# Designing a nanobody against an Alteromonas TonB domain

The target is an Alteromonas protein containing a TonB C-terminal domain.

Target sequence: MKYAFLASVFTLLSFNVHAVDVFGAVEITHLSPEKAERIWEREKQVMPRSPKAMAMKSVRGCSVFKFDVTEEGKVKNLELVSSLPEAKHFKPVKKLIKGWDWKVIEGKAKANEQKLVRLDFCMNRESSESVEAQCKAQTQLACE

Starting nanobody: EVQLVESGGGLVQAGGSLRLSCVASGIILKYNALAWYRQPPGNERDWVATIYGTVTLYADSVKGRFTVSRDNAKNTLYLQMNSLEPEDTATYYCWDNRNNIWGQGTLVTVSS

The predicted pose of the binder on its target:
């Protein structure tokens, strides 16, 4: 995700504001259940974008969510169970998760499934490749 | 070489208790999502419990009876099983999410 920032060069001589690119990445880590035991997967596998409210505030870090995917494929009992920094920064992520559509994995019978999922949000001013690598590395750190 | 080794299985009467251990070598478990699974004889593998940091999750069938925990100093995952029932008879496996590695399993037999 790219952000353009405008900055004034001089108050007396210039009114130009220069945009600075900011690169963002999101990583999703499926902590539970184990892959072969999963019943439900997201219908769209594309990595989500950071929620607008979080992007505008340059929120970075990680959040861990517990929820059910019911036998009807609906998200229930969604709870933020840990984060770094504080939980208040990741409240917009609940709406993001609730917006996901779920499909049953081929060969599995529909049933309620409890999920534990971590989302990491990363930003830097280097490149898309750099921020993606940063975010993959960040997933290996504690989220508490 | 990454390895998980379960121990603590055995024969126990219904209502009894056992504690399973899963010792890791070649990796540090502290930051990993870790889980217990079980496979009853002739059946598919079932999820039992997950631990990640301070967060614990349990299958409905074991809530209130089983407790998952971790000792980071010993690099060991535990499953405390209380009020055991014959339906708990299974081979129990530990799993590390980060490395997608399973232990060899430890057999628990609960007699009626």
């Amino acid at each position: 995700m790219k952000y353009a920032f405008l900055a004034s060069v001089f108050t007396l001589l210039s009114f130009n504001v220069h945009a600075v690119d900011v690169f963002g990445a999101v990583e999703i880590t499926h902590l539970s259940p184990e892959k072969a035991e999963r019943i439900w997967e997201r219908e769209k596998q594309v990595m989500p974008r950071s929620p607008k409210a979080m992007a505008m505030k340059s929120v970075r870090g990680c959040s861990v969510f517990k929820f059910d995917v019911t036998e009807e494929g609906k998200v229930k009992n969604l709870e933020l169970v840990s984060s770094l920094p504080e939980a208040k920064h990741f409240k917009p992520v609940k709406k993001l998760i609730k917006g996901w559509d779920w499909k049953v994995i081929e060969g599995k019978a529909k049933a309620n499934e409890q999920k534990l999922v971590r989302l990491d949000f990363c930003m830097n001013r280097e490149s898309s490749e750099s921020v993606e690598a940063q975010c993959k590395a960040q997933t290996q750190l504690a989220c508490e | 070489e990454v390895q998980l080794v379960e121990s603590g299985g055995g024969l126990v009467q219904a209502g009894g208790s056992l504690r399973l251990s899963c010792v890791a070598s070649g990796i540090i478990l502290k930051y990993n999502a870790l889980a217990w699974y079980r496979q009853p004889p002739g059946n598919e593998r079932d999820w039992v419990a997950t631990i990640y940091g301070t967060v614990t999750l349990y299958a409905d069938s074991v809530k209130g009876r089983f407790t998952v925990s971790r000792d980071n100093a010993k690099n060991t995952l535990y499953l405390q099983m209380n009020s055991l029932e014959p339906e708990d008879t299974a081979t129990y496996y530990c799993w590390d999410n980060r490395n997608n590695i399973w232990g060899q399993g430890t057999l628990v037999t609960v007699s009626s």

Numbering runs sequentially along each chain, not by an antibody scheme. The site includes the target's strand residues L31, S32, V64, K66, V81, Q114 and L116, along with nearby E34, E37 and Q140.

All structures and binding effects here come from computation, not experiment. Each mutant is compared with the parent sequence, the best design so far. Residues belong to the binder unless labelled as the target's.

## 1. V55->T

V55, in CDR2, rests against target V81. Is V55->T expected to raise or lower binding?

Result: Neither; predicted binding stays about level, and the parent sequence stands. Threonine, similar in shape, still meets target V81, although Y52 loses a hydrogen bond to target R118.

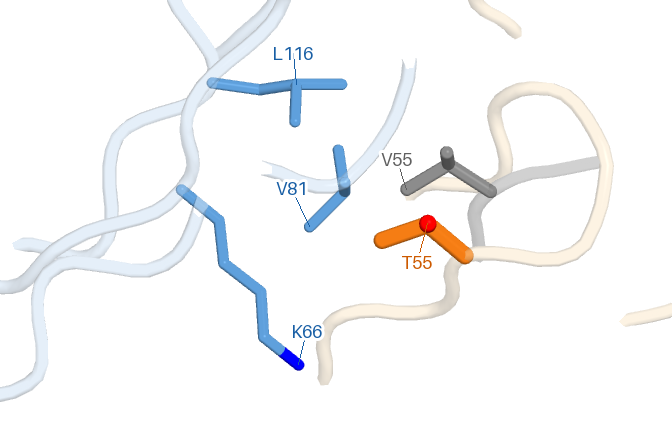
V55->T near target K66, V81 and L116, with the old side chain gray, the new orange and the target's residues blue. These views use one predicted model apiece and draw its polar contacts as dashes; only those that persist from model to model count as bonds in the text.

## 2. Y52->N + R98->S + N100->G

Y52, in CDR2, lies against target L31, V64 and L116 and hydrogen-bonds to target R118. In CDR3, R98 hydrogen-bonds to target Q140 and N100 grazes target E34. How do these substitutions affect recognition?

Result: Predicted recognition suffers badly, and no reliable pose emerges. Removing the ring from a hydrophobic patch may contribute, but the substitutions cannot be separated.

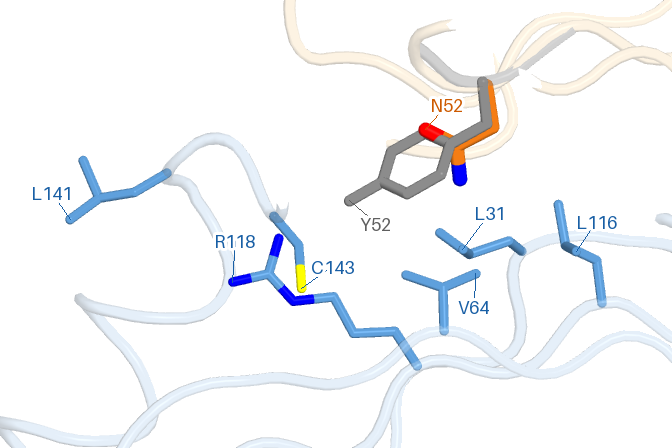
Y52->N, overlaid on the parent's pose, near target L31, V64, L116 and R118.

## 3. T50->S + L57->Y

In CDR2, T50 hydrogen-bonds to target S32, and L57 nestles against target K66, Q114 and L116. After T50->S + L57->Y, how well is the nanobody predicted to bind?

Result: Probably far less well, with no dependable pose. Serine keeps a hydroxyl, so the bulkier tyrosine is a suspect, though neither is tested alone.

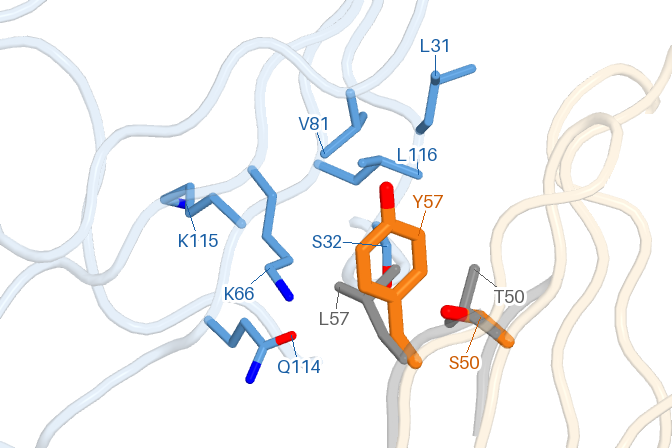
T50->S + L57->Y, overlaid on the parent's pose, near target S32, K66, Q114 and L116.

## 4. A33->Y + Y52->V + R98->Y

A33, in CDR1, touches target L31, Y52 covers the hydrophobic patch, and R98 bonds to target Q140. Could these substitutions boost predicted affinity?

Result: No, predicted binding drops steeply, and the pose becomes uncertain. Tyrosine may crowd position 33, while valine may underfill position 52.

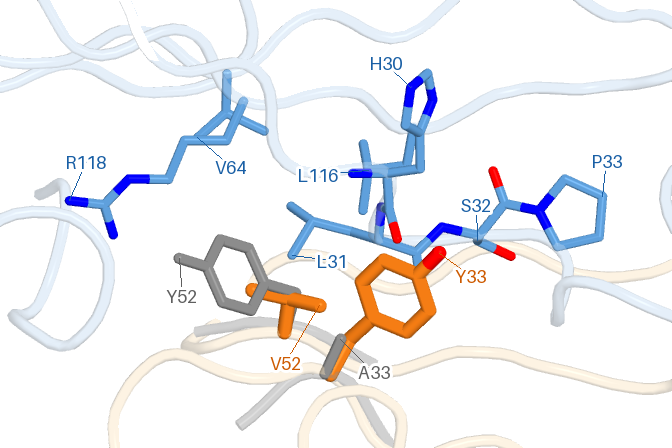
A33->Y + Y52->V, overlaid on the parent's pose, near target L31, S32, V64 and L116.

## 5. A33->F

Only A33, the methyl group against target L31, changes. Which direction does binding move?

Result: Sharply downward in the prediction, with no trustworthy pose. The position seems too tight for a ring, which could also explain the previous mutant.

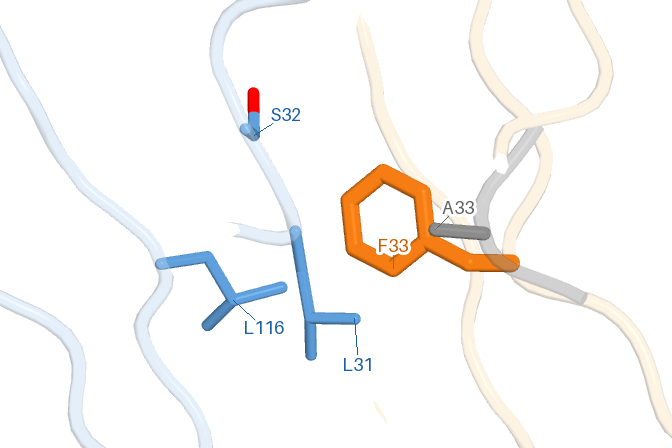
A33->F near target L31, S32 and L116.

## 6. L57->F

L57 sits among target K66, Q114 and L116. Would L57->F be expected to strengthen or weaken binding?

Result: Weaken it greatly, according to the prediction. Phenylalanine touches the same residues, so contacts alone do not explain the loss. A rigid ring may fit less well than leucine.

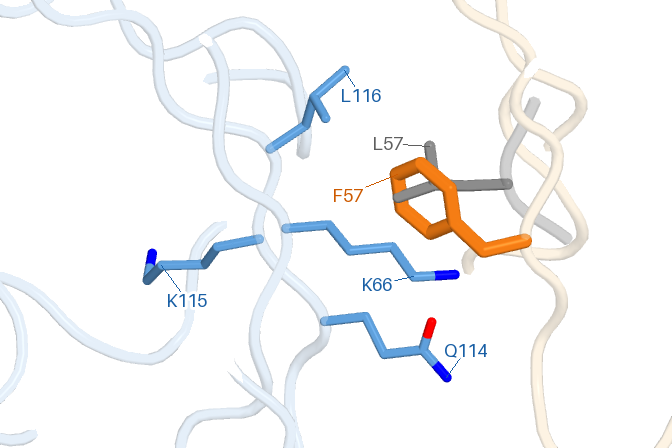
L57->F near target K66, Q114, K115 and L116.

## 7. Y52->W + L57->I

Y52 and L57 both contact target L116, and Y52 also bonds to target R118. What does Y52->W + L57->I do to recognition?

Result: Modelled recognition suffers heavily. Tryptophan reaches target S82 and C143 but loses the hydrogen bond, and neither new residue touches target L116. Uncovering that leucine may be costly.

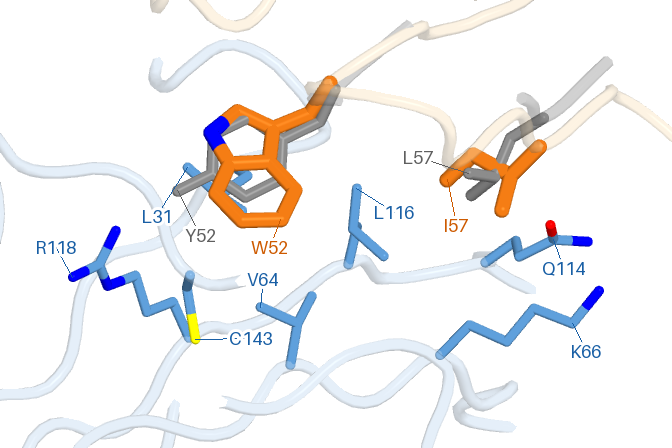
Y52->W + L57->I near target L31, V64, K66, Q114 and L116.

## 8. Y31->V + T50->W + L57->D

Y31, in CDR1, touches target A142. T50 bonds to target S32, and L57 contacts target K66, Q114 and L116. How well is this mutant expected to bind?

Result: Probably much less well. Valine keeps target A142, tryptophan leaves target S32 for K66 and L116, and aspartate forms a salt bridge with target K66. Both W50 and D57 hydrogen-bond to target Q114. These new bonds apparently cannot replace the original fit.

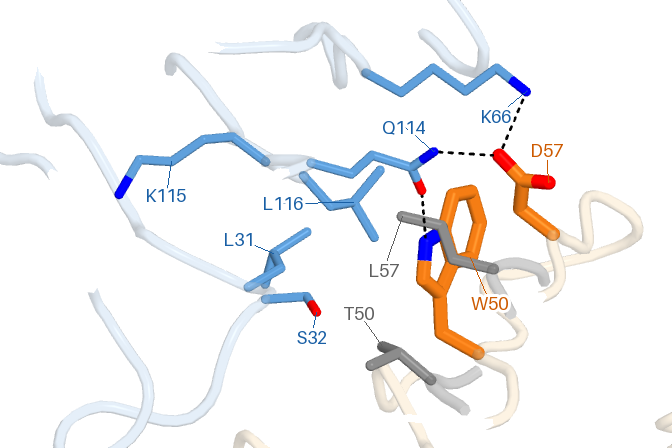
T50->W + L57->D near target S32, K66, Q114 and L116.

## 9. A33->F + Y52->L

A33 and Y52 both touch target L31. Could A33->F + Y52->L improve predicted binding?

Result: No, predicted binding falls severely, and no credible pose remains. A33->F does that alone, so this says little about leucine at 52.

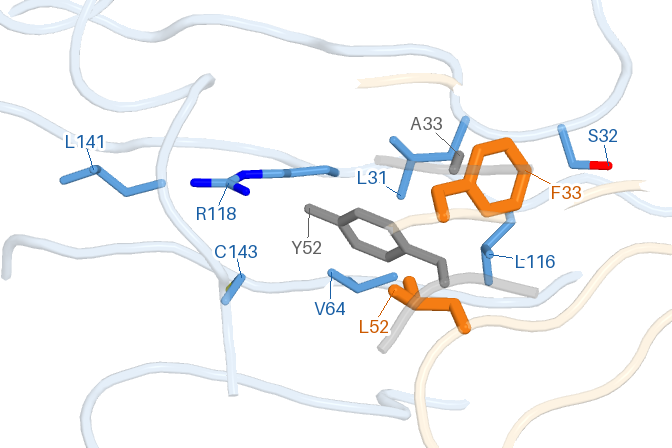
A33->F + Y52->L near target L31, V64, L116 and R118.

## 10. Y31->W + R98->I

Y31 leans on target A142, while R98 hydrogen-bonds to the side chain and backbone of target Q140. Which way does binding move?

Result: Downward, by prediction, so the starting sequence remains the parent. Tryptophan keeps target A142, but isoleucine only brushes target Q140, and N97 loses its bond to the backbone of target H30. Either the lost bonds or the larger ring could be responsible.

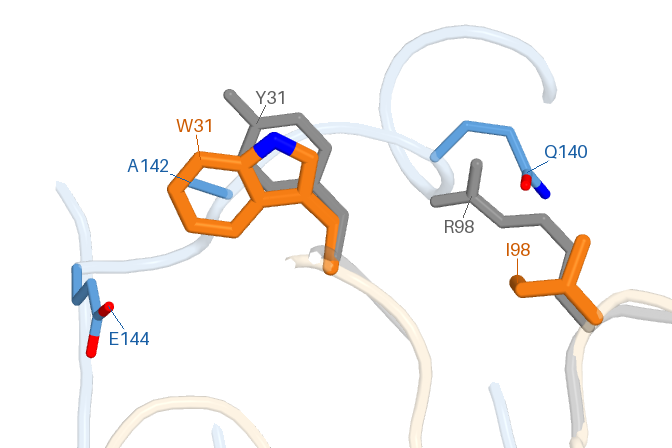
Y31->W + R98->I near target Q140, A142 and E144.

## 11. Y31->N + V55->T

Y31 contacts target A142, and V55 contacts target V81. Is Y31->N + V55->T predicted to raise or lower binding?

Result: Raise it, most likely, and this becomes the parent sequence. Both contacts persist, leaving the gain unexplained. Since V55->T alone is neutral, asparagine probably matters, by itself or together with threonine.

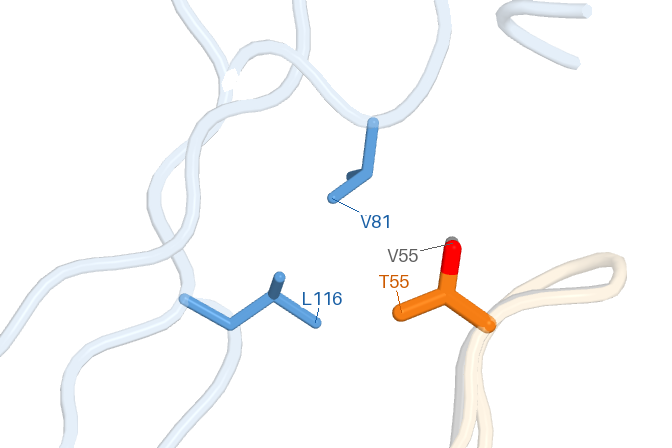
V55->T near target V81 and L116.

## 12. N100->R

N100 makes only glancing contact with target E34. How does N100->R affect recognition?

Result: Predicted recognition improves, and the substitution is carried forward. Arginine makes no stable contact in this model, but its positive charge may be drawn to the acidic target E34 from a distance.

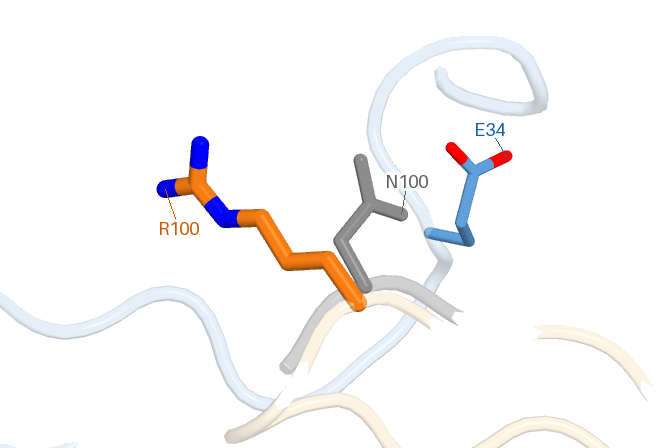
N100->R near target E34.

## 13. N31->R + A33->V + G53->R

N31 touches target A142, A33 touches target L31, and G53, in CDR2, scarcely reaches target E144. After these substitutions, how well is the nanobody expected to bind?

Result: Probably better, making this the new parent sequence. Both arginines form salt bridges with target E144, and valine contacts target L31 and L116. The pose shifts: framework W47 hydrogen-bonds to target S32, and Y52 gives up target L31 and R118 while gaining target V81. Charge pairing and a modestly larger hydrophobic side chain may both help, though neither is isolated.

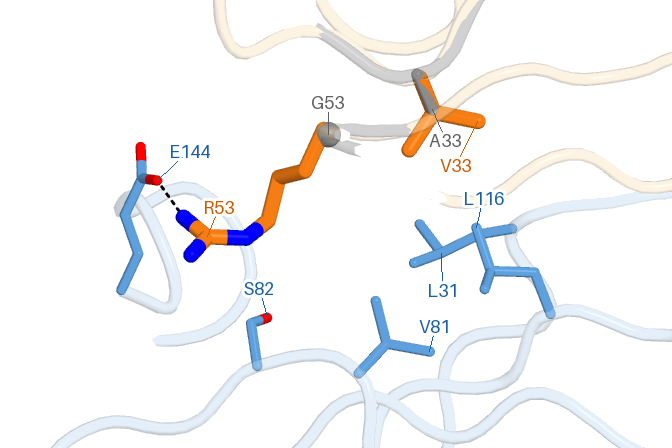
A33->V + G53->R, with the old binder overlaid on the new pose, near target L31, S82, L116 and E144.

## 14. Y52->F + R98->Q

Y52 now contacts target V64, V81, S82 and L116, hydrogen-bonding to the serine. R98 bonds to the backbone of target Q140. Could Y52->F + R98->Q boost predicted affinity?

Result: No, computed binding stays about level, and the parent sequence is retained. Phenylalanine preserves the packing without the hydroxyl, and glutamine makes no lasting contact. Both hydrogen bonds appear dispensable in this pose.

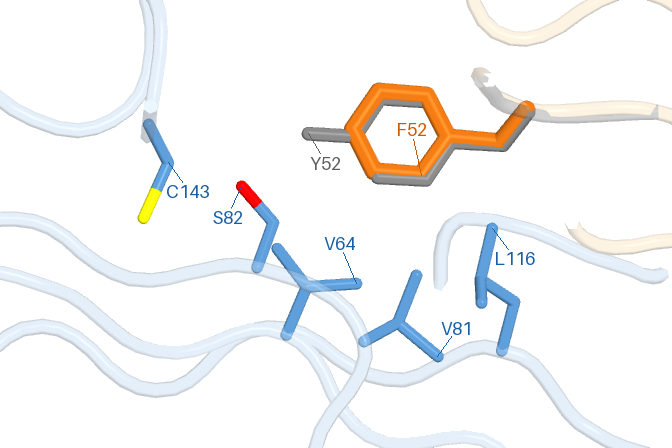
Y52->F near target V64, V81, S82 and L116.

## 15. Y52->I + L57->M + R100->L

Y52 covers target V64, V81 and L116, and L57 meets target K66, Q114, K115 and L116. R100 now has a salt bridge with target E34. Where does binding go?

Result: Far downward in the model, with no convincing pose. The ring, the leucine and the charge disappear together, and any of these losses could matter.

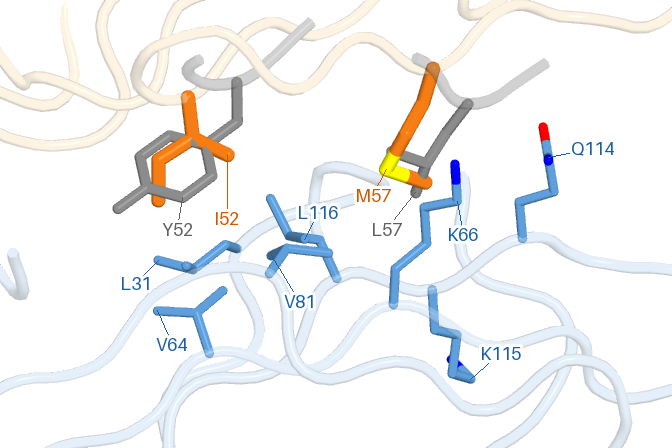
Y52->I + L57->M near target V64, K66, V81, Q114 and L116.

## 16. R31->I + V33->S

R31 pairs with target E144, and V33 sits against target L31 and L116. Is R31->I + V33->S expected to raise or lower binding?

Result: Lower it, the prediction says, so the parent sequence stays. Isoleucine touches target A142 instead of E144. Serine hydrogen-bonds to the backbone of target L31 but loses target L116, and W47 loses its bond to target S32. The new bond probably cannot offset the lost salt bridge and packing.

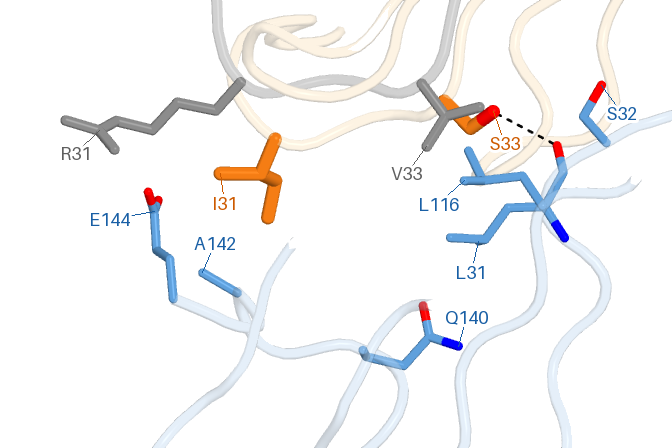
R31->I + V33->S near target L31, L116, A142 and E144.

## What the predictions favor

The best design is mutant 13, which carries Y31->R + A33->V + G53->R + V55->T + N100->R. Its interface is modelled with confidence, and its predicted binding is far better than the starting nanobody's.

Final sequence: EVQLVESGGGLVQAGGSLRLSCVASGIILKRNVLAWYRQPPGNERDWVATIYRTTTLYADSVKGRFTVSRDNAKNTLYLQMNSLEPEDTATYYCWDNRNRIWGQGTLVTVSS

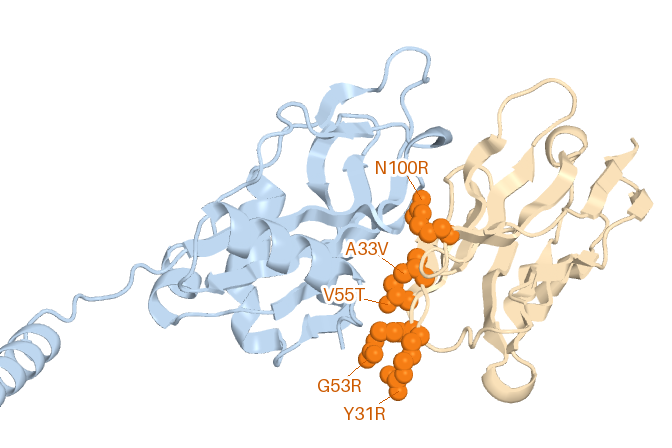
The final complex, with the target pale blue, the binder pale orange and side chains that differ from the start as orange spheres.

The predictions favor a closely fitted hydrophobic center around target L116: a small side chain such as valine at 33, tyrosine or phenylalanine at 52, and leucine at 57. Beside it, T50 and W47 hydrogen-bond to target S32, while position 55 accepts valine or threonine.

Around that center, they favor positive charge facing the target's glutamates. R31 and R53 pair with target E144, R100 with target E34, and framework R45 with target E37. Framework Y37 and CDR3 residues W95 and N97 also hydrogen-bond to target E34.

The clearest things to avoid are aromatic rings at 33 and 57. Every mutant that replaces L57 or T50, or removes the ring at 52, is also predicted to bind far worse, although most of those carry other substitutions that may share the blame.